Substitutions in a minibinder against DinB

The target was the damage-inducible protein DinB from Alicyclobacillus.

Target sequence: MERSTYDWVRQSRSVLLDFCAELKPEDLTRQLGGFGWSSVRNTLIHMAECYSAWLGSFLLDRTKNPFMTNDELGLIDLDGVRRQFEVVDDLVNDFFNEFGSGMTQPITRTIPWRESEVLTASPRQLFMHSITHEFHHKGQVVSMMRQMGYVPPDTDLLRTN

Starting binder: SEEFDEMAEMAKQAVKEMYEESPPEAQEYMIKMYEAVENEDLDELAELLDEFEEEFGEDILEIFGENGMIYESQIQVMKTLVFFMMNQ

In silico complex, binder last:
């Protein structure tokens, strides 16, 4: 797994975030049924928080609480979402610097934000998990946009590269 | 490679999740996608993903209801995995 893999992920994310800027502001935060009563904004932050949790908290040990509170989340607009993904970009850079020579070496530790739960995983497994999690939720964001009557662009990696 | 094999297992899991929630007309695609992953036929898998979206994509929520959100999510995971596997 190379740094260029993340560049492809960022390109797809950029297309999605640029389209989010074209939504009506009220649609960015609109609560939608069938998605755990979540919104496009909440889902985008959840996508970023998976990286913060597995890369920032589990691997880099920078916090025990990688998640925003509901009050903090309520203050986030699209600029806030973009800034959160800039933090993620820095975490991914630090992840490659720290673990690039040991990507397959399993790490066993307690998950910092879960009581008494132990996980064994390699840095590569956690990075791939974070990427597939992002694309899983990108699909949900696309579904939310269609539900609100938008026609989102093709953000598929096969089509953007 | 080990990375390729890991991505192939993730792809098969995504197909299995879609299959379990599919009506019969979509299940035929899931069977073919699973077989394409097993055979490491990435061109066939990409073609099947395109065909599935062409047939169901604009109407996925109308055809599958809330299960349509599962299909869009897993289709995105599949396309991501296909892209990474092709660029090994």
């Amino acid at each position: 797994m190379e740094r260029s893999t993340y560049d492809w992920v960022r390109q797809s994310r950029s297309v999605l975030l640029d389209f989010c800027a074209e939504l009506k502001p009220e649609d960015l935060t609109r609560q939608l049924g069938g998605f755990g009563w979540s919104s496009v904004r909440n889902t985008l932050i959840h996508m970023a928080e998976c990286y913060s949790a597995w890369l920032g908290s589990f691997l880099l040990d920078r916090t025990k609480n990688p998640f925003m509170t509901n009050d903090e989340l309520g203050l986030i607009d699209l600029d806030g979402v973009r800034r959160q993904f800039e933090v993620v970009d820095d975490l991914v850079n630090d992840f490659f610097n720290e673990f690039g020579s040991g990507m397959t070496q399993p790490i066993t530790r307690t998950i910092p934000w879960r009581e008494s739960e132990v996980l064994t995983a390699s840095p590569r497994q956690l990075f791939m998990h974070s990427i597939t999690h992002e694309f899983h939720h990108k699909g949900q964001v696309v579904s939310m946009m269609r539900q609100m009557g938008y026609v989102p662009p093709d953000t598929d990696l096969l089509r953007t590269n | 490679s080990e990375e390729f094999d890991e991505m192939a297992e993730m792809a098969k899991q995504a197909v299995k999740e879609m299959y379990e929630e599919s009506p019969p007309e979509a299940q035929e695609y899931m069977i073919k996608m699973y077989e394409a992953v097993e055979n490491e036929d990435l061109d066939e898998l990409a073609e099947l993903l395109d065909e599935f979206e062409e047939e169901f994509g604009e109407d996925i929520l109308e055809i599958f209801g809330e299960n349509g959100m599962i299909y869009e999510s897993q289709i995105q995971v599949m396309k991501t995995l296909v892209f990474f596997m092709m660029n090994q």

All structures and binding effects described here were predicted by computation, and none was measured in an experiment.

1. With M69G, S73A and Q76S, the binder was predicted to bind more readily than the starting design. All three shortened side chains on its helix 5. Gly69 gave up methionine's packing against target Gly34, Phe35 and Ser143, and Ala73 stayed against target His136 but lost a hydrogen bond to its backbone. Ser76 kept a hydrogen bond to target Lys138 and added one to the backbone of Phe135. Smaller residues may have let the helix settle better, though none could be credited alone. This variant became the current lead.

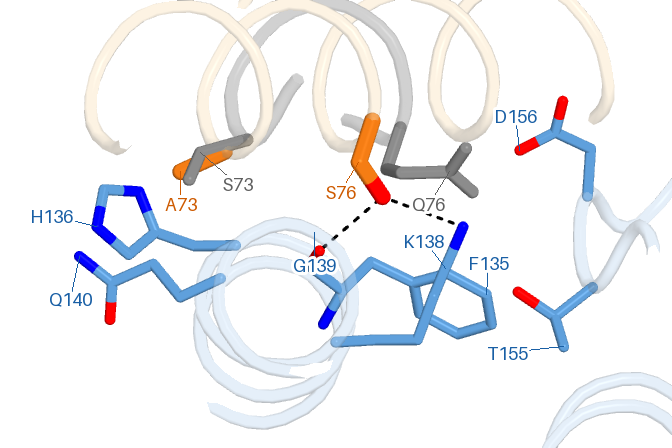
Q76S and S73A near target Phe135, His136 and Lys138, with old side chains in gray, new ones in orange and target residues in blue. Each close-up shows one of several predicted models, with close polar atoms joined by dashes; a bond that most other predictions lack is treated as absent in the text.

2. The computed effect of K79F and L81A on binding was strongly unfavorable. The first removed the binder's salt bridge to target Asp156, and the second cut back a leucine that had rested on target Thr132. Either loss could have mattered, but the variant could not be placed reliably, so its new contacts were unknown.

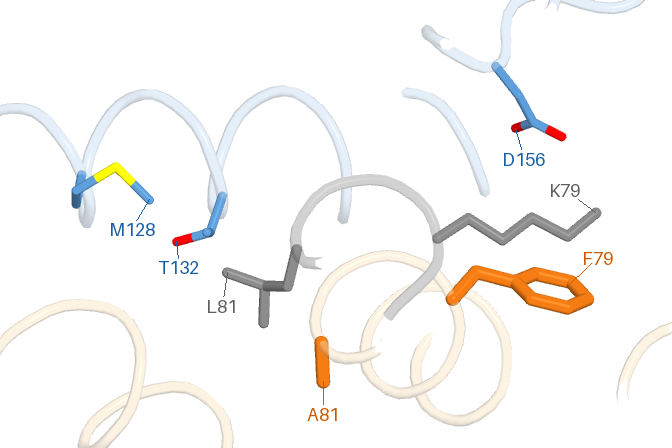
K79F and L81A, overlaid on the lead's pose, near target Met128, Thr132 and Asp156.

3. The V77S variant was predicted to associate far less readily than the current lead. Binder Val77 had packed against target Thr132 and His136, and with serine no dependable binding arrangement emerged. As the only substitution, it suggested that this spot needed nonpolar bulk that a small hydroxyl side chain could not supply.

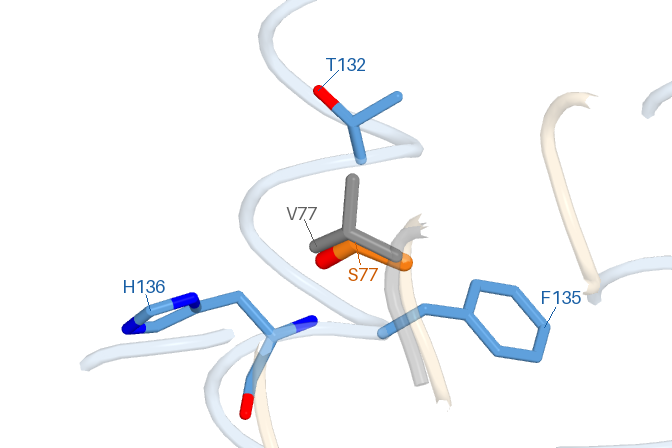
V77S beside target Thr132, Phe135 and His136.

4. With N87Q swapped in, modelled binding ended up about the same as the current lead's. The longer amide lay against target Trp8 just as asparagine had, while elsewhere binder Glu2 lost its salt bridge to target Arg124. The extra methylene apparently offered little, and the binder kept Asn87.

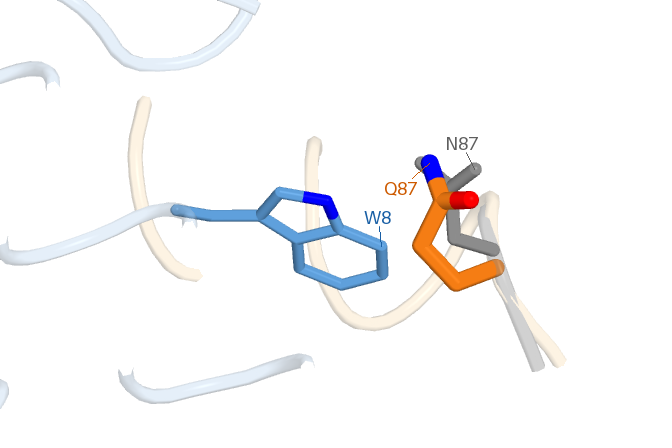
N87Q next to target Trp8.

5. For E2N with F84Y, the predicted verdict was a large loss. Binder Glu2 had paired with target Arg124, and binder Phe84 had nestled among target Thr5, Trp8, Met128, Ile131 and Leu157. The variant's placement was uncertain. Since the Glu2 bridge had vanished harmlessly in the previous variant, a hydroxyl entering that largely hydrophobic pocket seemed the likelier cause.

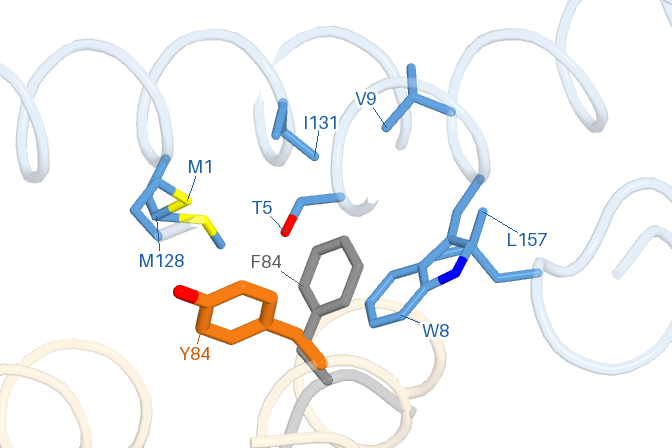
F84Y among target Thr5, Trp8, Met128, Ile131 and Leu157.

6. Placed in the current lead, Q74V and F83H appeared highly unfavorable to predicted binding. Binder Gln74 had only grazed target His136, whereas binder Phe83 had lain against target Trp8, Leu157 and Leu158. No trustworthy complex emerged. The more polar histidine plausibly suited that greasy patch poorly, although valine, a weak helix former, could also have contributed.

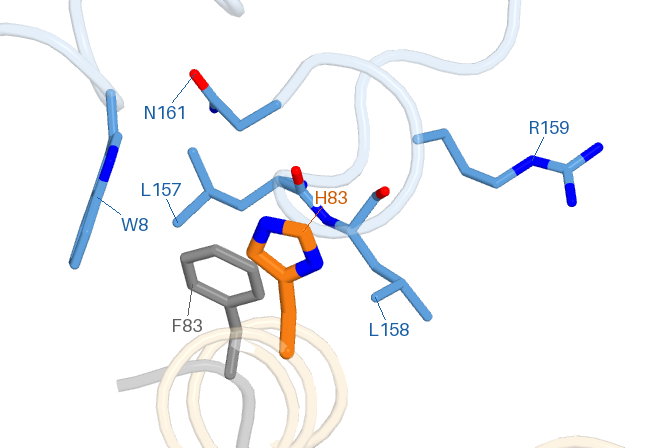
F83H, superimposed on the lead's pose, with target Trp8, Leu157 and Leu158.

7. Carrying E3D and A73F, the binder was expected to bind much less readily. Its Glu3 had hydrogen-bonded to the backbone of target Met1 and touched target Arg124, while its Ala73 sat against target His136. Aspartate might have fallen short, or the phenyl ring might have crowded a close approach; without a reliable structure, both remained possible.

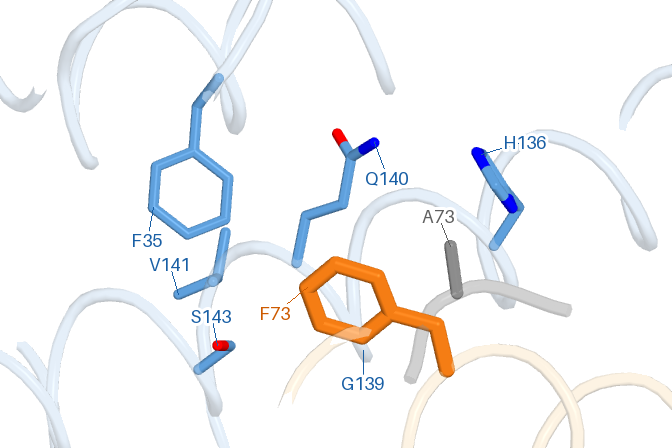
A73F near target Phe35, His136, Gly139 and Gln140.

8. Together, K79L and T80V had a sharply unfavorable computed effect. Leucine could not replace the charge pairing of binder Lys79 with target Asp156. Valine kept the shape of binder Thr80, which had contacted target Phe135 and Leu157, but lacked its hydroxyl. The variant found no convincing position, and the lost charge was again a suspect.

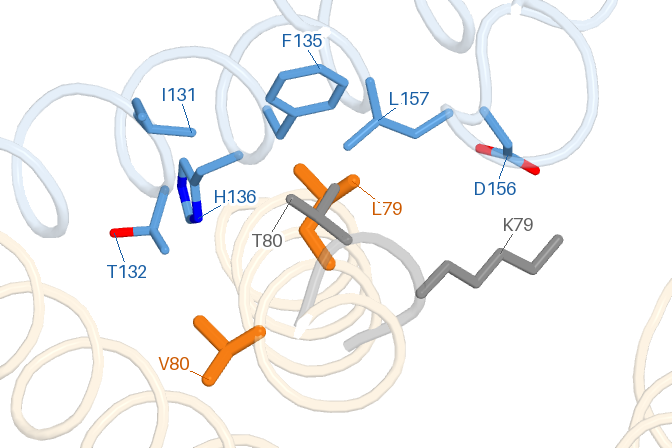
K79L and T80V, laid over the lead's pose, near target Phe135, Asp156 and Leu157.

9. The M86L variant was modelled as associating about as readily as the current lead. Neither side chain made lasting contact with the target, which fitted a neutral exchange of hydrophobic residues outside the interface. The substitution was not carried forward.

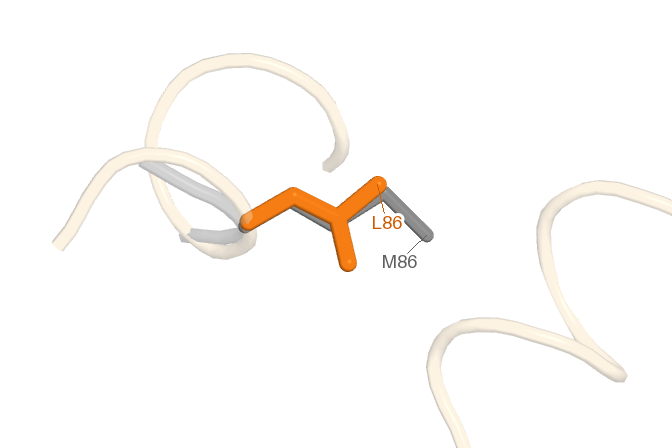
M86L, with no target residue near enough to draw.

10. Swapping in E72H and A73Y gave a far weaker predicted binder. Its Glu72 had hydrogen-bonded to target Ser143 and formed a salt bridge with target Arg146, which histidine could not reproduce. The variant had no well-defined placement. A second aromatic residue at binder position 73 had now accompanied a large loss, hinting at limited room beside target His136, though neither was tried alone.

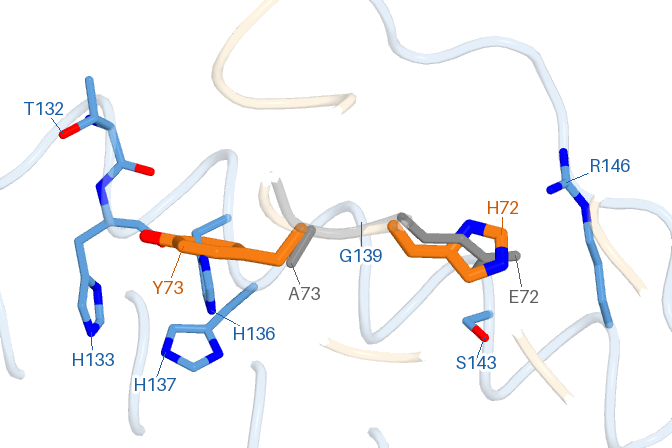
E72H and A73Y, overlaid on the lead's pose, with target His136, Ser143 and Arg146.

11. For M7S and L81V, the computed result was a heavy loss. Binder Met7, on helix 1, had covered target Met128, and binder Leu81 had met target Thr132, one helical turn along. Shortening both probably stripped nonpolar packing from this stretch, although the complex was too uncertain to show it.

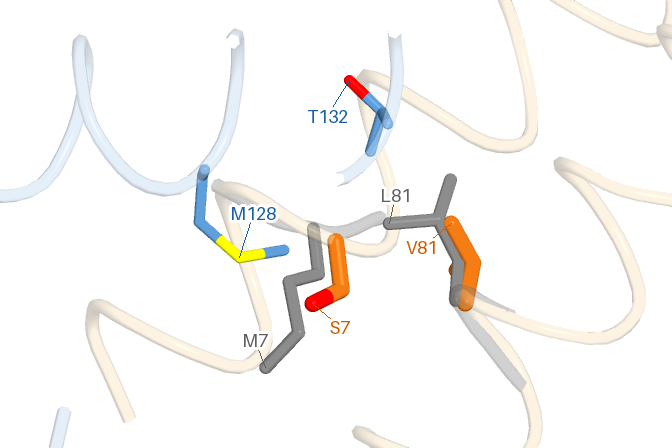
M7S and L81V beside target Met128 and Thr132.

12. In the current lead, S76K with F83D looked very damaging to predicted binding. Binder Ser76 had hydrogen-bonded to target Phe135 and Lys138, so lysine there would bring bulk and a like charge toward Lys138. Aspartate at binder position 83 would put a charge against hydrophobic target Trp8, Leu157 and Leu158. Either mismatch could explain why no credible bound structure emerged.

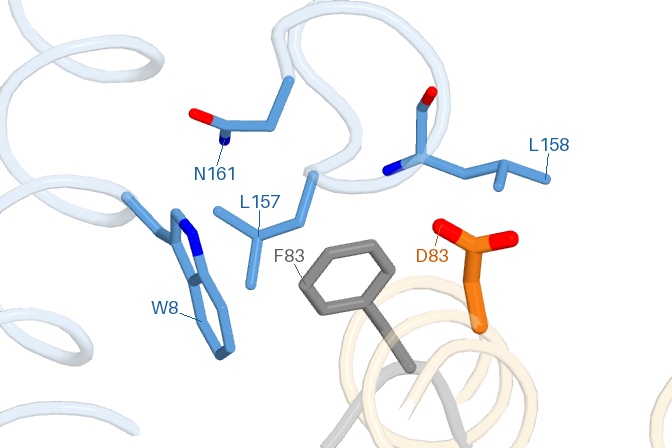
F83D, superimposed on the lead's pose, near target Trp8, Leu157 and Leu158.

13. With E72Y and M78F, the binder was predicted to bind far more readily. Its Tyr72 gave up glutamate's salt bridge and the hydrogen bonds to target Ser143, but spread across target Gly139, Val142, Ser143 and Arg146, hydrogen-bonding to that arginine. Binder Leu61 also gained contact with Arg146, while binder Ser76 lost its bond to target Lys138. The broad ring contact seemed the likeliest explanation, yet binder Phe78, which like methionine made no steady target contact, might have helped indirectly. Both substitutions entered the current lead.

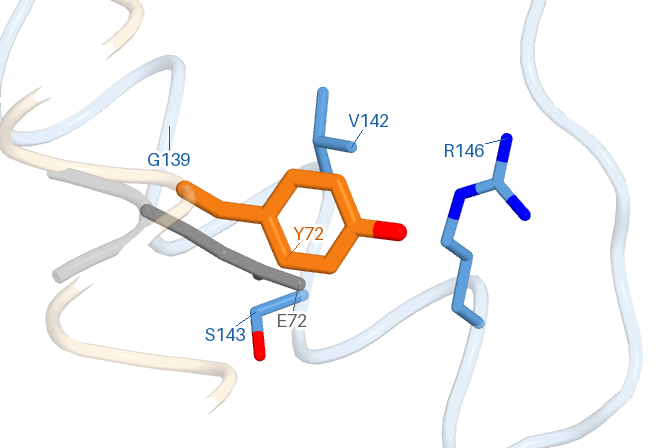
E72Y with target Gly139, Val142, Ser143 and Arg146.

14. The modelled effect of E3Y, T80S and F83L was severely unfavorable. They altered three binder contacts at once: Glu3 with target Met1 and Arg124, Thr80 with target Phe135 and Leu157, and Phe83 with the patch around target Trp8. With no dependable structure for the variant, the loss could not be divided among them.

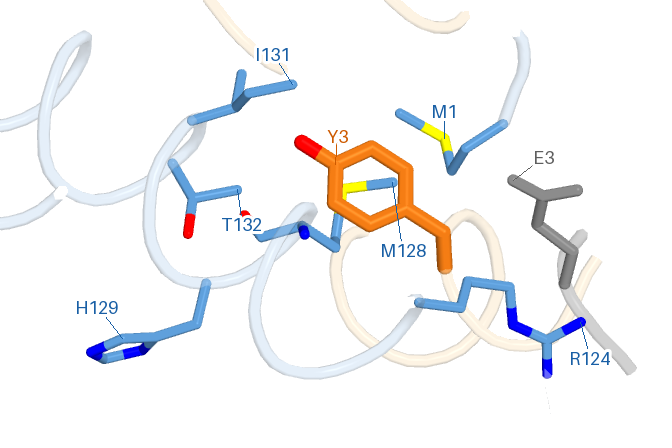
E3Y, laid over the lead's pose, near target Met1, Arg124 and Met128.

15. The variant with E6D and K79M was expected to associate much less readily than the current lead. Two salt bridges were involved, binder Glu6 to target Arg124 and binder Lys79 to target Asp156. Aspartate kept the charge with less reach, and methionine kept much of the reach without the charge. The binding geometry was unresolved, but all three variants that replaced Lys79 had fared poorly, always with a second substitution.

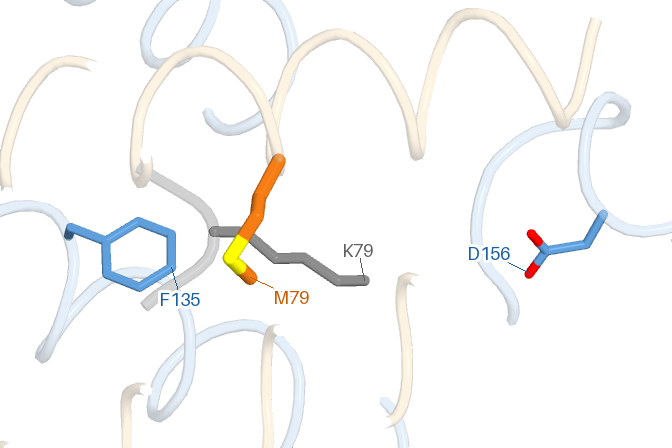
K79M beside target Phe135 and Asp156.

16. Swapping in F83L alone left a much weaker binder in the prediction. Its Phe83 had packed against target Trp8, Leu157 and Leu158, and the leucine variant could not be positioned with confidence. Hydrophobicity alone was apparently insufficient, pointing to the ring's size or flat face. This substitution could also have been enough to explain the loss in variant 14.

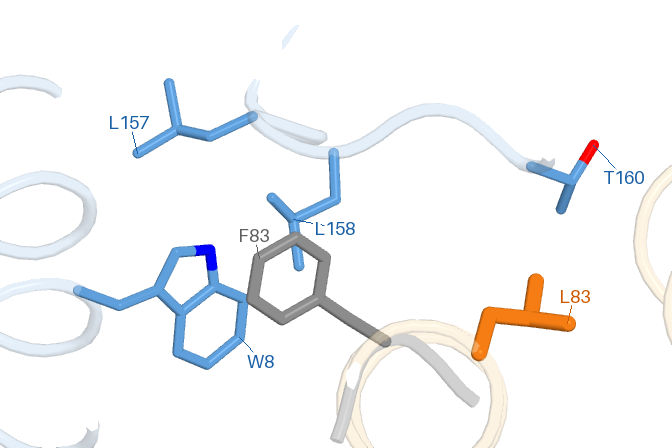
F83L with target Trp8, Leu157 and Leu158.

17. For I75M, the predicted verdict was a gain. Neither residue touched the target consistently, so the contacts did not explain it. Unbranched methionine generally suits a helix better than isoleucine, which might have steadied the binder's helix 5. Met75 joined the current lead.

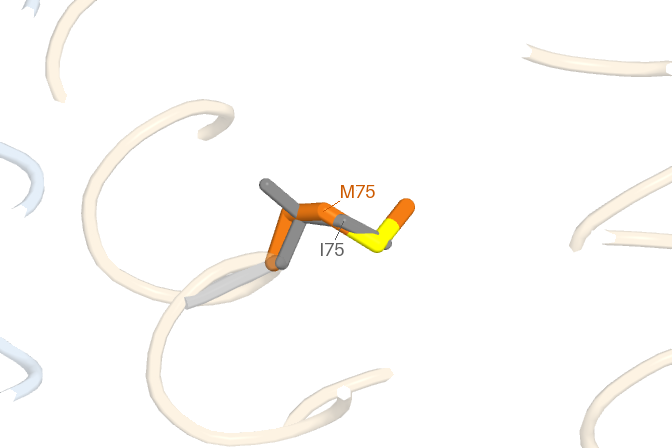
I75M, with no target residue within drawing distance.

18. Added to the current lead, G68A and Q74E appeared favorable to computed binding. Before and after, binder position 68 only brushed target Ser143 and position 74 only brushed target His136, so the contacts gave no clear reason. Alanine may have stiffened the helix, or glutamate may have improved the local electrostatics. Both were kept.

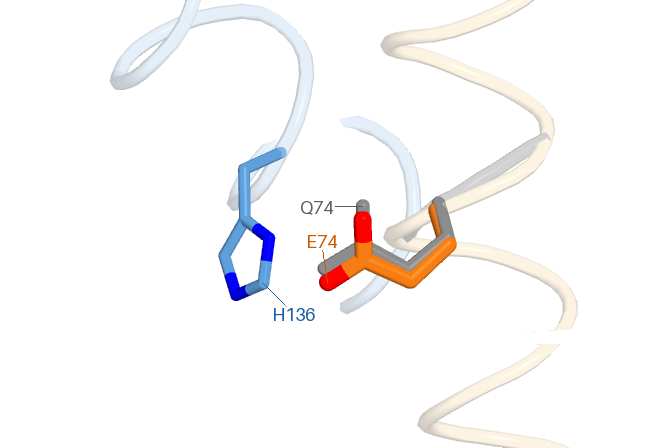
Q74E next to target His136.

That last variant was the best overall. It carried G68A, M69G, E72Y, S73A, Q74E, I75M, Q76S and M78F, had a confidently modelled interface, and was predicted to bind far better than the starting design.

Final binder: SEEFDEMAEMAKQAVKEMYEESPPEAQEYMIKMYEAVENEDLDELAELLDEFEEEFGEDILEIFGENAGIYYAEMSVFKTLVFFMMNQ

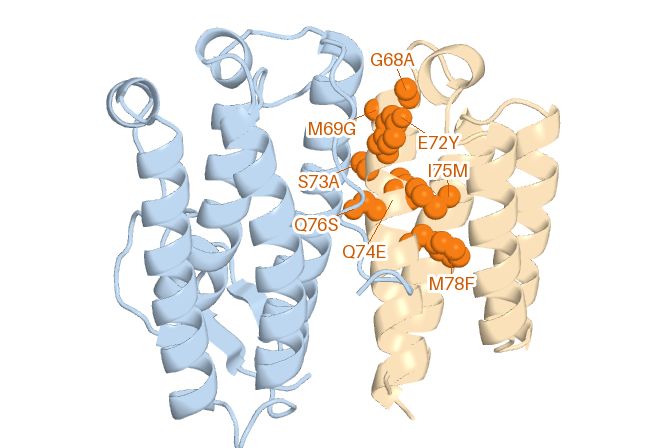
The whole final complex, with the target in pale blue, the binder in pale orange and side chains that differ from the start as orange spheres.

For this target, the predictions favored an interface carried mainly by the binder's helix 5, with aromatic rings toward both ends. Binder Tyr72 lay across target Gly139, Val142, Ser143 and Arg146, while binder Phe83 and Phe84 met the hydrophobic patch around target Trp8 and Leu157. Between them, the favored binder residues were small at 73 and 76, facing target His136 and Phe135, and nonpolar at Val77 and Leu81, against target His136 and Thr132. Binder Thr80 rested on target Phe135, and binder Lys79 supplied a positive charge for target Asp156. From the binder's helix 1, Met7 and Met10 covered target Met128, and Glu3 and Glu6 engaged target Met1 and Arg124.

The predictions argued most directly against serine at binder position 77 and leucine at 83, each tested alone. Less certainly, because the substitutions came in combination, they disfavored large rings at 73, a neutral residue at 79, added polarity at 83 or 84, and shorter side chains at 7 and 81. They also favored some changes with little or no target contact, most clearly methionine at binder position 75.